Target, the Streptomyces sporulation and cell division protein SsgA: MSPVIEVHARARLITDGPLTRPVPVDLRYDAADDPRTVHITLPDGTDWAFGRDLLERGLRTPIERGAVRVWPCGRTQLIVELHSTDGVEVFQFEIRTLIRFLARTRAQAPATAAPPEGTAEKPPSRTTPRTDRGAQPAHG

Starting minibinder: MKRFKTAEELLDFLQKEFKKAEKKGGTSIAFEEYEIVKNEPPDESQLKILRKVRRKLRHKKSREAKSIKRFVNILINNFEDDL

The predicted pose of the binder on its target:
């Protein structure tokens, strides 16, 4: 059973005003749940799921998939844009934080699983709903 | 960084880039913005120009103005983080 990787990071929320605020975000990866997907959890509890490969590639060049756009800014910053029907939230990270997070995910996810296909998208209900406290039903 | 001589030149450039992104149906201008920043953060002279664009737009509330202000703030923050 692989442990869940969780990194408590600080990002800057970028607005159209002159002030930025550091905001805590959680970077999370659970290979036992889905080795291809990483999560960013925002302070309001909103959870964004996207491909681990999207983030890996976004460290080096702009990439967009679904509602998520990732691009490097200068030498030290990574920009993550989260697009929703309510607008766009833009977060600025120290790029080394993402590099270290991804290195930990790589160490935990040996590559027998194919990269995610298609676009980063709404989280589907592909995982079996947990109806109990960790026991798996025995059916077929 | 692509260099600009005046705030008017930078603003004109950013307005054109926003309109290209809007025609593609996006609210995201990162690919166009990346060409501005891909090698280096802005220096002091470019920082002054960035701040002047922010000031010119401070009372503008259009989607275009808001997008440009966000981009300018990304660059100003990048400069401050390199200190």
């Amino acid at each position: 059973m692989s442990p869940v990787i969780e990194v408590h990071a600080r990002a800057r929320l970028i607005t159209d005003g002159p002030l930025t605020r550091p905001v805590p975000v959680d970077l999370r990866y659970d290979a036992a749940d889905d080795p291809r997907t990483v999560h960013i959890t925002l302070p309001d509890g909103t959870d964004w799921a996207f491909g681990r490969d999207l983030l890996e590639r976004g460290l080096r060049t702009p990439i967009e998939r679904g509602a998520v756009r990732v691009w490097p800014c200068g030498r030290t910053q990574l920009i993550v844009e989260l697009h929703s029907t309510d607008g766009v939230e833009v977060f600025q990270f120290e790029i080394r934080t993402l590099i270290r997070f991804l290195a930990r995910t790589r160490a935990q996810a040996p590559a027998t699983a194919a990269p995610p296909e298609g676009t980063a998208e709404k989280p589907p209900s592909r995982t079996t709903p947990r109806t109990d406290r960790g026991a798996q039903p025995a059916h077929g | 960084m692509k260099r600009f001589k005046t705030a008017e030149e930078l603003l004109d450039f950013l307005q054109k880039e926003f309109k290209k992104a809007e025609k593609k149906g996006g609210t995201s201008i990162a690919f166009e913005e990346y060409e501005i920043v891909k090698n280096e953060p802005p220096d002091e002279s470019q920082l002054k120009i960035l701040r002047k664009v922010r000031r010119k737009l401070r009372h503008k509330k259009s989607r275009e103005a808001k997008s440009i202000k966000r981009f300018v703030n990304i660059l100003i923050n990048n400069f401050e983080d390199d200190l």

Every structure and every effect on binding here is a computational prediction, not a measurement.

## Mutant 1: position 74

All told, the Ile74Met variant is predicted to bind far more weakly than the starting design, our first incumbent. In binder helix 4, Ile74 nestles among target Ile14, Trp71, Ile79 and Val90. Methionine yields no reliable placement, suggesting that this hydrophobic patch needs a particular shape as well as a greasy side chain.

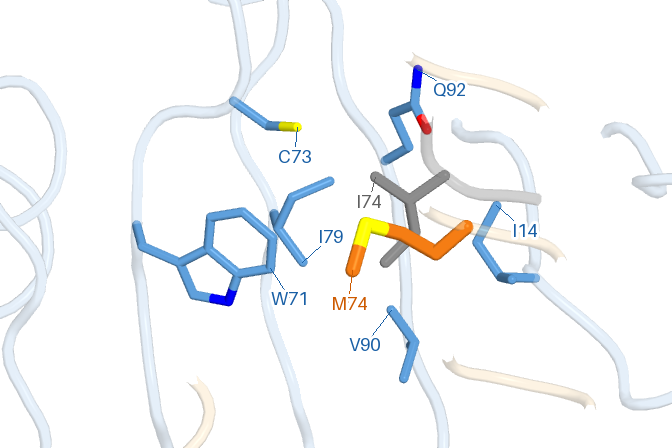
Ile74Met among target Ile14, Trp71, Ile79 and Val90, with the old side chain gray, the new one orange and target residues blue. Only one of the repeated predictions is pictured each time, with dashes for its possible hydrogen bonds; only those that persist from model to model count as bonds in the text.

## Mutant 2: position 31

With the incumbent as the baseline, Phe31Asn leaves predicted affinity about level. The helix 2 phenylalanine rests against target Pro62 and Ile63, whereas asparagine only grazes Pro62. That ring apparently contributes little here.

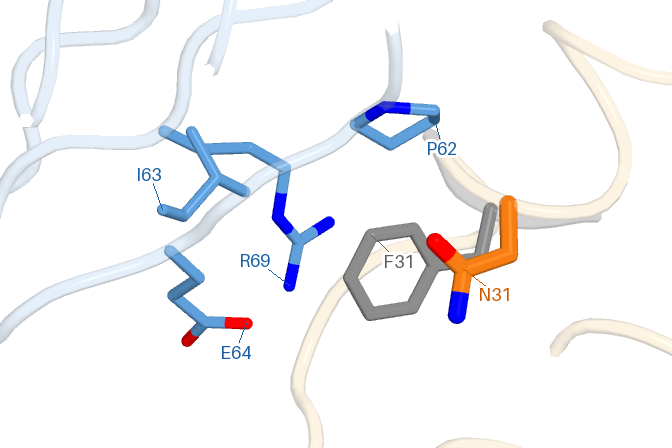
Phe31Asn near target Pro62 and Ile63.

## Mutant 3: positions 27, 71, 74 and 75

With Thr27His, Phe71Ile, Ile74Val and Leu75Tyr, modelled binding is much weaker than in the incumbent. Loop residue Thr27 and helix 4 residue Leu75 only skim the target, but Phe71 and Ile74 both meet target Trp71. Shrinking both may undermine that packing, though the mutant docks too uncertainly to tell.

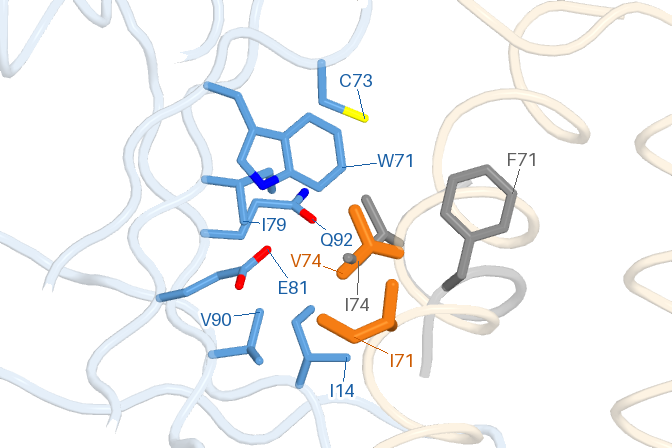
Ile74Val and Phe71Ile around target Ile14, Trp71 and Ile79.

## Mutant 4: positions 31, 66, 70 and 73

The variant with Phe31Ser, Lys66Glu, Arg70Ala and Asn73Asp is expected to bind far more weakly. In the incumbent's helix 4, Lys66 and Arg70 lie against target Asp16, and Asn73 hydrogen bonds to the backbone of target Thr15 and Gly17. No dependable complex emerges. Removing two positive charges and adding two negative ones plausibly repels this acidic loop.

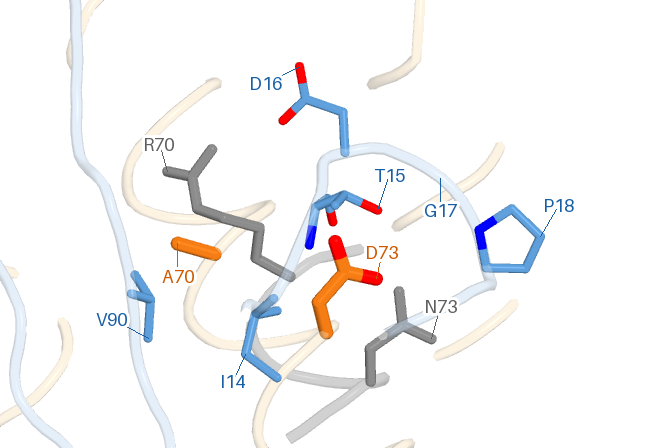
Asn73Asp and Arg70Ala beside target Thr15, Asp16 and Gly17.

## Mutant 5: position 41

Against the incumbent, Pro41Ile keeps computed affinity near baseline. Neither side chain makes lasting contact with the target from this binder loop, which probably explains the indifference.

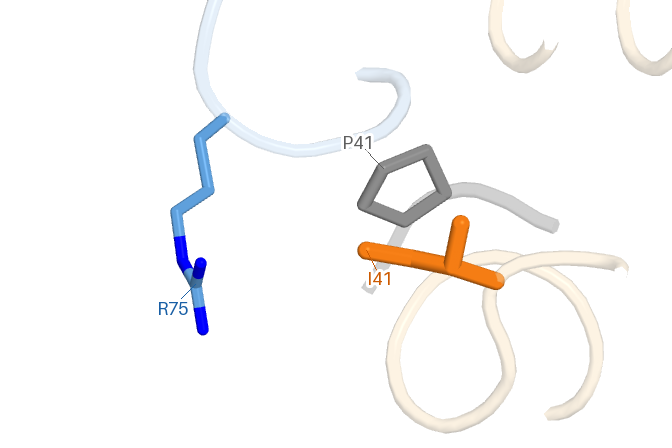
Pro41Ile with target Arg75.

## Mutant 6: positions 69, 75, 77 and 81

With Lys69Ile, Leu75Phe, Asn77Met and Asp81Phe, all in helix 4, predicted binding is about as strong as in the incumbent. Ile69 still meets target Asp16, Phe75 settles against target Trp71 and Cys73, and Met77 against target Thr20. Phe81 trades a salt bridge to target Arg12 and a hydrogen bond to target Gln77 for packing with Arg12 and Gln92. Binder Tyr34 and Arg70 lose hold of target Pro72 and Asp16, respectively, so gains and losses may cancel.

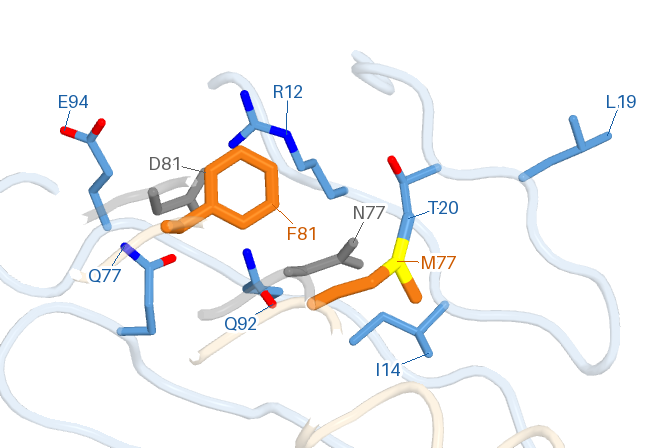
Asp81Phe and Asn77Met near target Arg12, Thr20 and Gln92.

## Mutant 7: positions 33, 54, 74 and 77

Overall, the variant with Glu33Tyr, Arg54Lys, Ile74Asn and Asn77Pro is predicted to bind much more weakly. The incumbent's Arg54 reaches from helix 3 to target Pro18, while Glu33 has no stable partner. The mutant's position is unresolved. A polar group in the hydrophobic patch and a proline within helix 4 are both plausible liabilities.

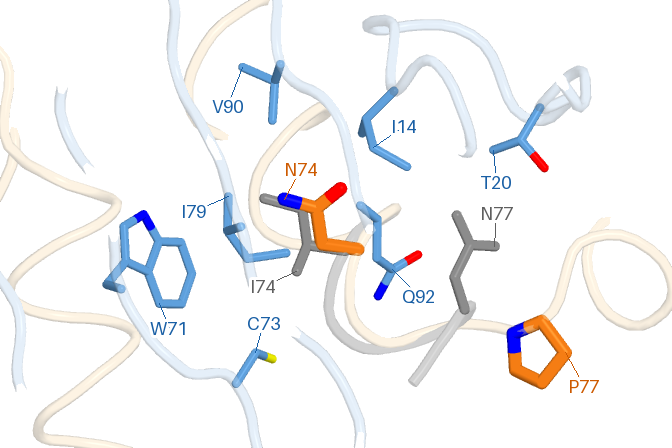
Ile74Asn and Asn77Pro, laid onto the earlier design's pose, near target Ile14, Thr20 and Trp71.

## Mutant 8: positions 29, 70, 77 and 82

Relative to the incumbent, Ile29Trp, Arg70Asn, Asn77Tyr and Asp82Tyr together lower predicted affinity. The swaps replace Arg70, which lies along target Thr15 and Asp16, and Asp82, which hydrogen bonds to target Thr76. They also put large rings at two lightly engaged positions. Without a trustworthy complex, the cause remains open.

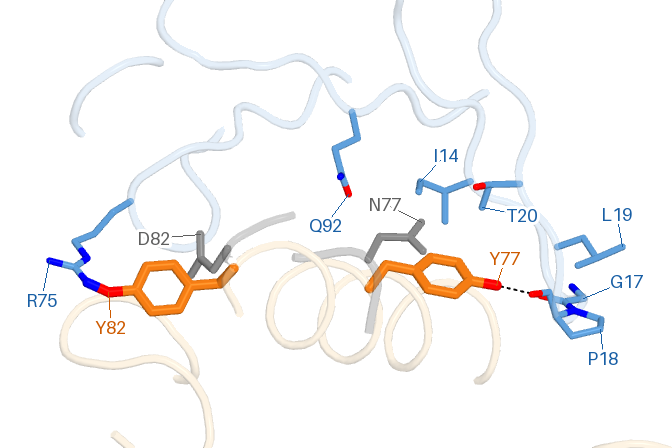
Asn77Tyr and Asp82Tyr near target Ile14, Thr20 and Arg75.

## Mutant 9: position 70

In the Arg70Trp variant, computed binding is weaker than in the incumbent, and no convincing arrangement forms. Arginine's flexible, positive side chain probably suits target Thr15 and Asp16 better than a rigid, neutral ring does.

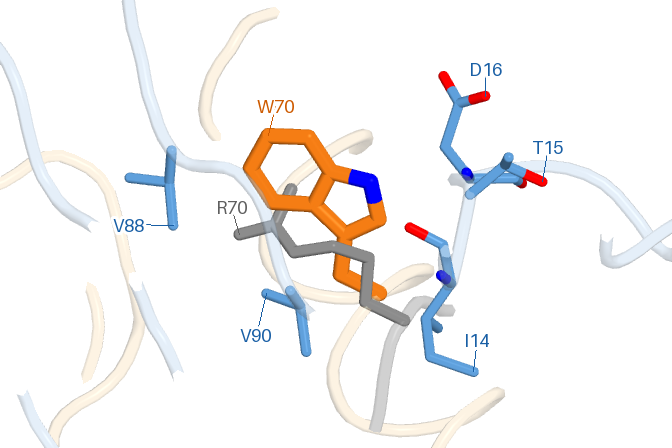
Arg70Trp beside target Ile14, Thr15 and Asp16.

## Mutant 10: position 30

All told, the Ala30Val variant is predicted to bind much like the incumbent. Neither residue steadily engages the target from helix 2. Binder Phe31 picks up target Trp71, without evident benefit.

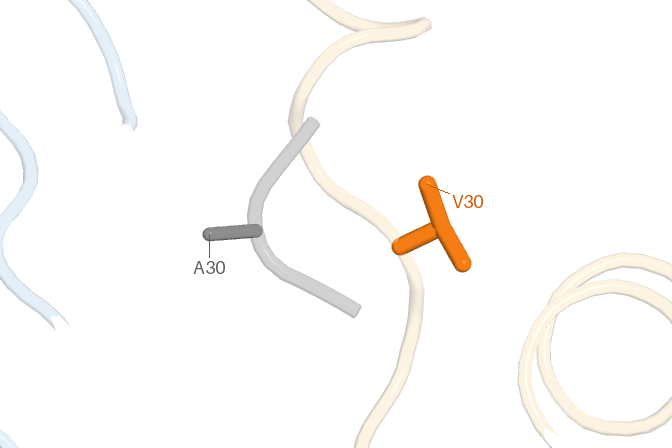
Ala30Val, with the old binder laid onto the new pose and no target residue close enough to draw.

## Mutant 11: positions 28, 29, 33 and 74

With the incumbent as the baseline, Ser28Glu, Ile29Arg, Glu33Leu and Ile74Gln sharply lower modelled affinity. In helix 2, Ser28 hydrogen bonds to target Arg69 and Glu81, so a glutamate there could be repelled by Glu81. Glutamine also brings polarity to the patch under Ile74. The docking is too uncertain to separate these effects.

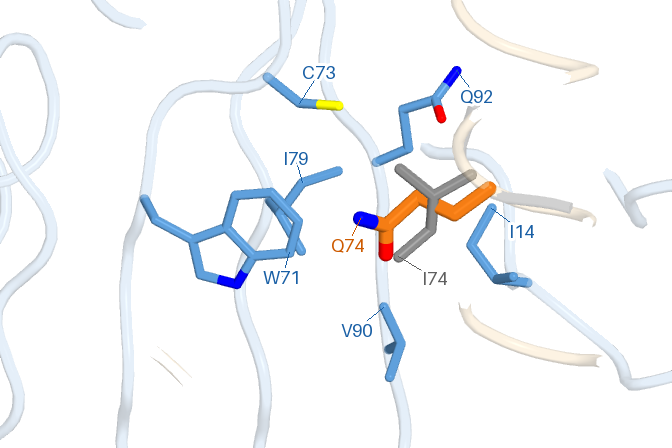
Ile74Gln among target Ile14, Trp71, Ile79 and Val90.

## Mutant 12: position 30

In the Ala30Lys variant, predicted binding is about as strong as in the incumbent. Lysine adds a salt bridge to target Glu64, and binder Phe31 and Arg70 gain target Trp71 and Val90. However, binder Ser28, Phe31 and Tyr34 let go of target Arg69, Pro62 and Pro72, respectively, which may offset the gains.

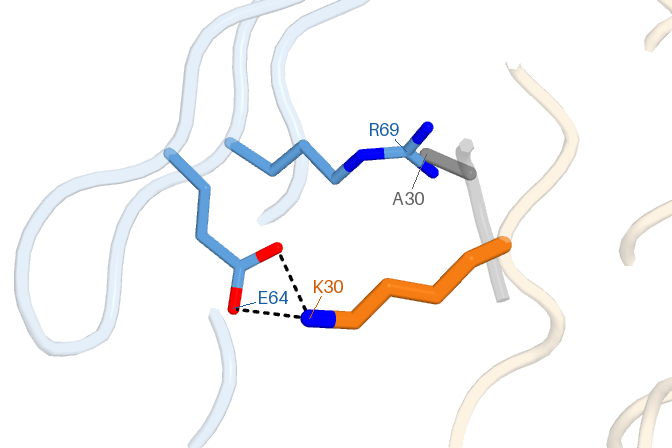
Ala30Lys near target Glu64 and Arg69, with the old binder laid onto the new pose.

## Mutant 13: positions 2, 29, 75 and 78

Taken together, Lys2Asn, Ile29Gln, Leu75Met and Asn78Leu give a variant predicted to bind far more strongly. Asn2 and Met75 have no steady target partner, and Gln29, like the isoleucine, just brushes target Arg69. In helix 4, Leu78 keeps asparagine's contact with target Cys73 and adds target Gln77.

Nearby, binder Arg70 gains target Ile14, Asn77 gains target Arg12, and Ile74 forms a backbone hydrogen bond with target Gln92, while Ser28 loses its bond to target Arg69. Leucine may seat the helix better, but no swap is tested alone. All four carry forward in the new incumbent.

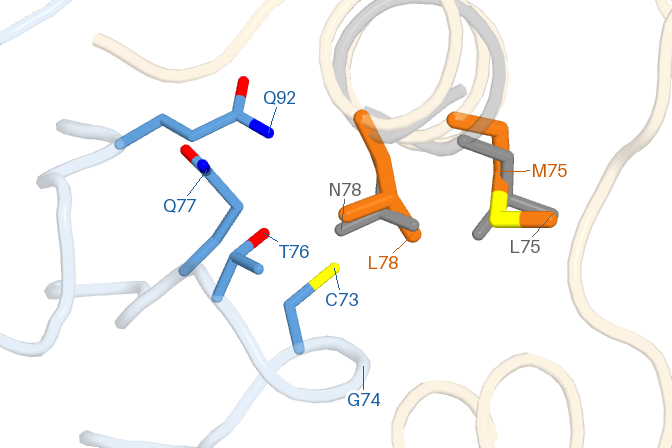
Asn78Leu and Leu75Met near target Cys73, Gly74 and Gln77.

## Mutant 14: position 13

Against this incumbent, Phe13Tyr raises predicted affinity. Neither ring engages the target from helix 1, and the only contact change is that binder Ala30 leaves target Arg69. The contacts do not explain the gain. Tyr13 is kept, making this the incumbent.

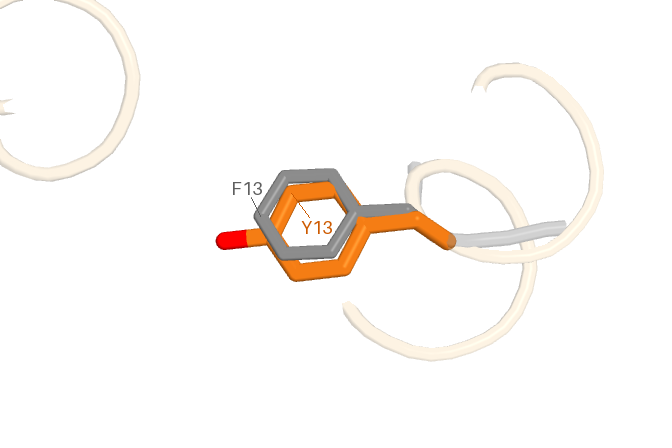
Phe13Tyr, with no target residue close enough to draw.

## Mutant 15: position 74

In the Ile74Asn variant, modelled binding is far weaker than in the incumbent. Isoleucine covers target Ile14, Trp71 and Ile79, whereas asparagine gives no credible complex. A small polar amide is presumably a poor match for those nonpolar side chains.

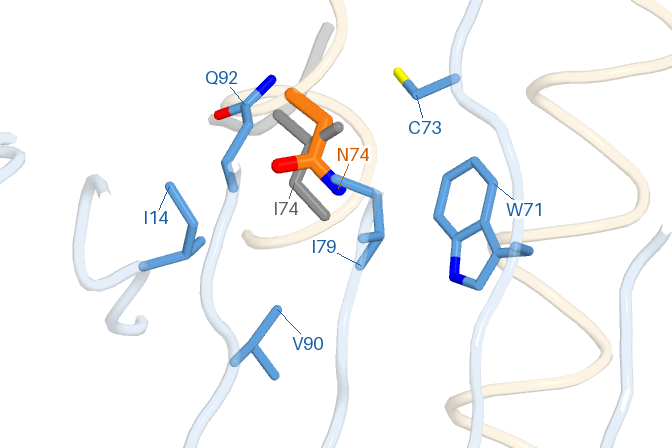
Ile74Asn, laid onto the earlier design's pose, among target Ile14, Trp71 and Ile79.

## Mutant 16: positions 31, 34, 81 and 82

The variant with Phe31Tyr, Tyr34Phe, Asp81Glu and Asp82Glu is expected to bind much more weakly. Tyr31 moves from target Pro62 to Trp71 and Glu81, and Phe34 loses tyrosine's contacts with target Pro62 and Pro72. Binder Glu81 keeps the salt bridge to target Arg12 but drops the hydrogen bond to target Gln77. Binder Glu82 gains target Arg75 and Thr76, while Glu33 and Arg54 release target Trp71 and Pro18. The lost packing seems to outweigh the added polar contacts.

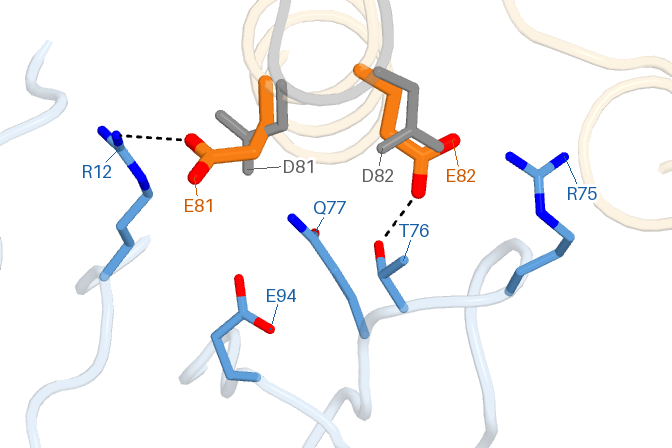
Asp81Glu and Asp82Glu near target Arg12, Arg75, Thr76 and Gln77.

## Mutant 17: positions 26, 27, 34 and 63

Compared with the incumbent, Gly26Lys, Thr27Leu, Tyr34Phe and Arg63Lys greatly lower computed affinity. The binder shifts. In its loop, Lys26 meets target Glu64, but Leu27 loses threonine's packing and backbone hydrogen bond there. Position 63 stays unengaged. Phe34 again disengages, and binder Phe31 and Glu33 leave target Pro62 and Trp71. The repeat hints that Tyr34's hydroxyl helps position helix 2, though that swap is never isolated.

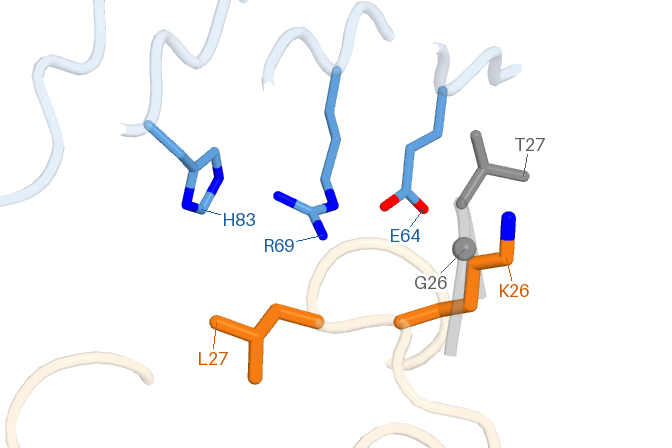
Thr27Leu and Gly26Lys near target Glu64, Arg69 and His83, with the old binder laid onto the new pose.

## Mutant 18: positions 31, 70, 71 and 77

With Phe31Trp, Arg70Leu, Phe71Lys and Asn77Trp, predicted binding is far weaker than in the incumbent, and the placement is unreliable. The swaps remove the positive charge at 70 beside target Asp16, the ring against target Trp71, and Asn77's hydrogen bonds to target Thr20 and Gln92. Any of these could contribute.

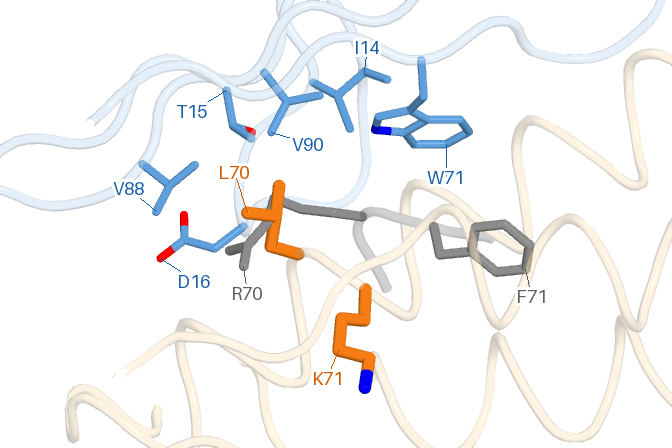
Arg70Leu and Phe71Lys near target Ile14, Asp16 and Trp71.

## Mutant 19: positions 30, 31, 74 and 78

All told, the variant with Ala30Ser, Phe31Glu, Ile74Val and Leu78Thr is predicted to bind far more weakly. Glu31 still meets target Pro62. Val74 retains the hydrophobic patch and adds target Cys73, but loses the backbone bond to target Gln92. Thr78 hydrogen bonds to Gln92 but leaves target Gly74. The binder shifts, and its positions 30, 33 and 37 all come away from target Trp71. Smaller side chains may fill this surface less well.

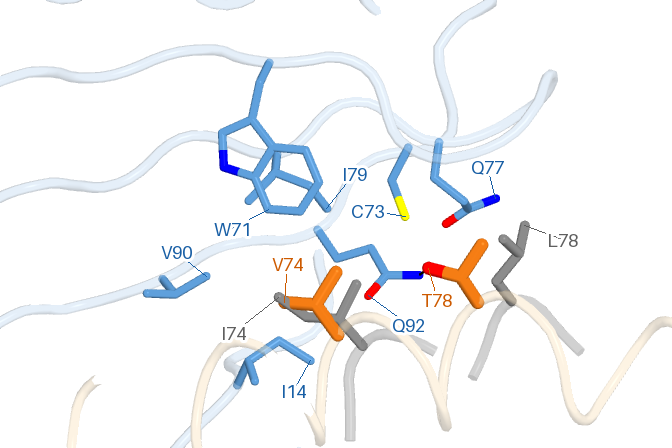
Ile74Val and Leu78Thr near target Trp71, Cys73 and Gln92.

## What SsgA wants

The best design is mutant 14, which carries Lys2Asn, Phe13Tyr, Ile29Gln, Leu75Met and Asn78Leu and is predicted to bind far more strongly than the start.

Its sequence: MNRFKTAEELLDYLQKEFKKAEKKGGTSQAFEEYEIVKNEPPDESQLKILRKVRRKLRHKKSREAKSIKRFVNIMINLFEDDL

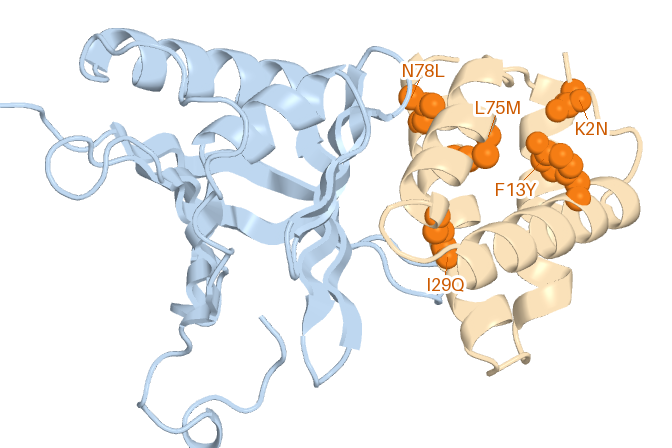
The final complex, with the target pale blue, the binder pale orange and side chains that differ from the start as orange spheres.

The predictions favor a hydrophobic core on binder helix 4. Ile74 has the clearest support, fitting against target Ile14, Trp71 and Ile79. Phe71 adds a ring against target Trp71, and Leu78 covers target Cys73, Gly74 and Gln77, although neither is tested alone. From helix 2, Ala30, Glu33 and Val37 flank target Trp71, and Tyr34 lies against target Pro62 and Pro72.

Around this core, the predictions favor polar partners. Binder Arg70 and Lys66 bring positive charge to target Asp16. Binder Asn73 hydrogen bonds to that loop's backbone, Asn77 to target Thr20 and Gln92, and Thr27 through a backbone bond with target Glu64. Binder Asp81 pairs with target Arg12 but appears replaceable, and positions 30, 31 and 41 tolerate single swaps in the starting design.

The models argue against replacing Ile74, even with methionine, and against tryptophan at 70. More tentatively, they disfavor acids facing target Asp16, proline in helix 4 and loss of Tyr34's hydroxyl. An added salt bridge brings no predicted gain in the mutants where existing packing gives way.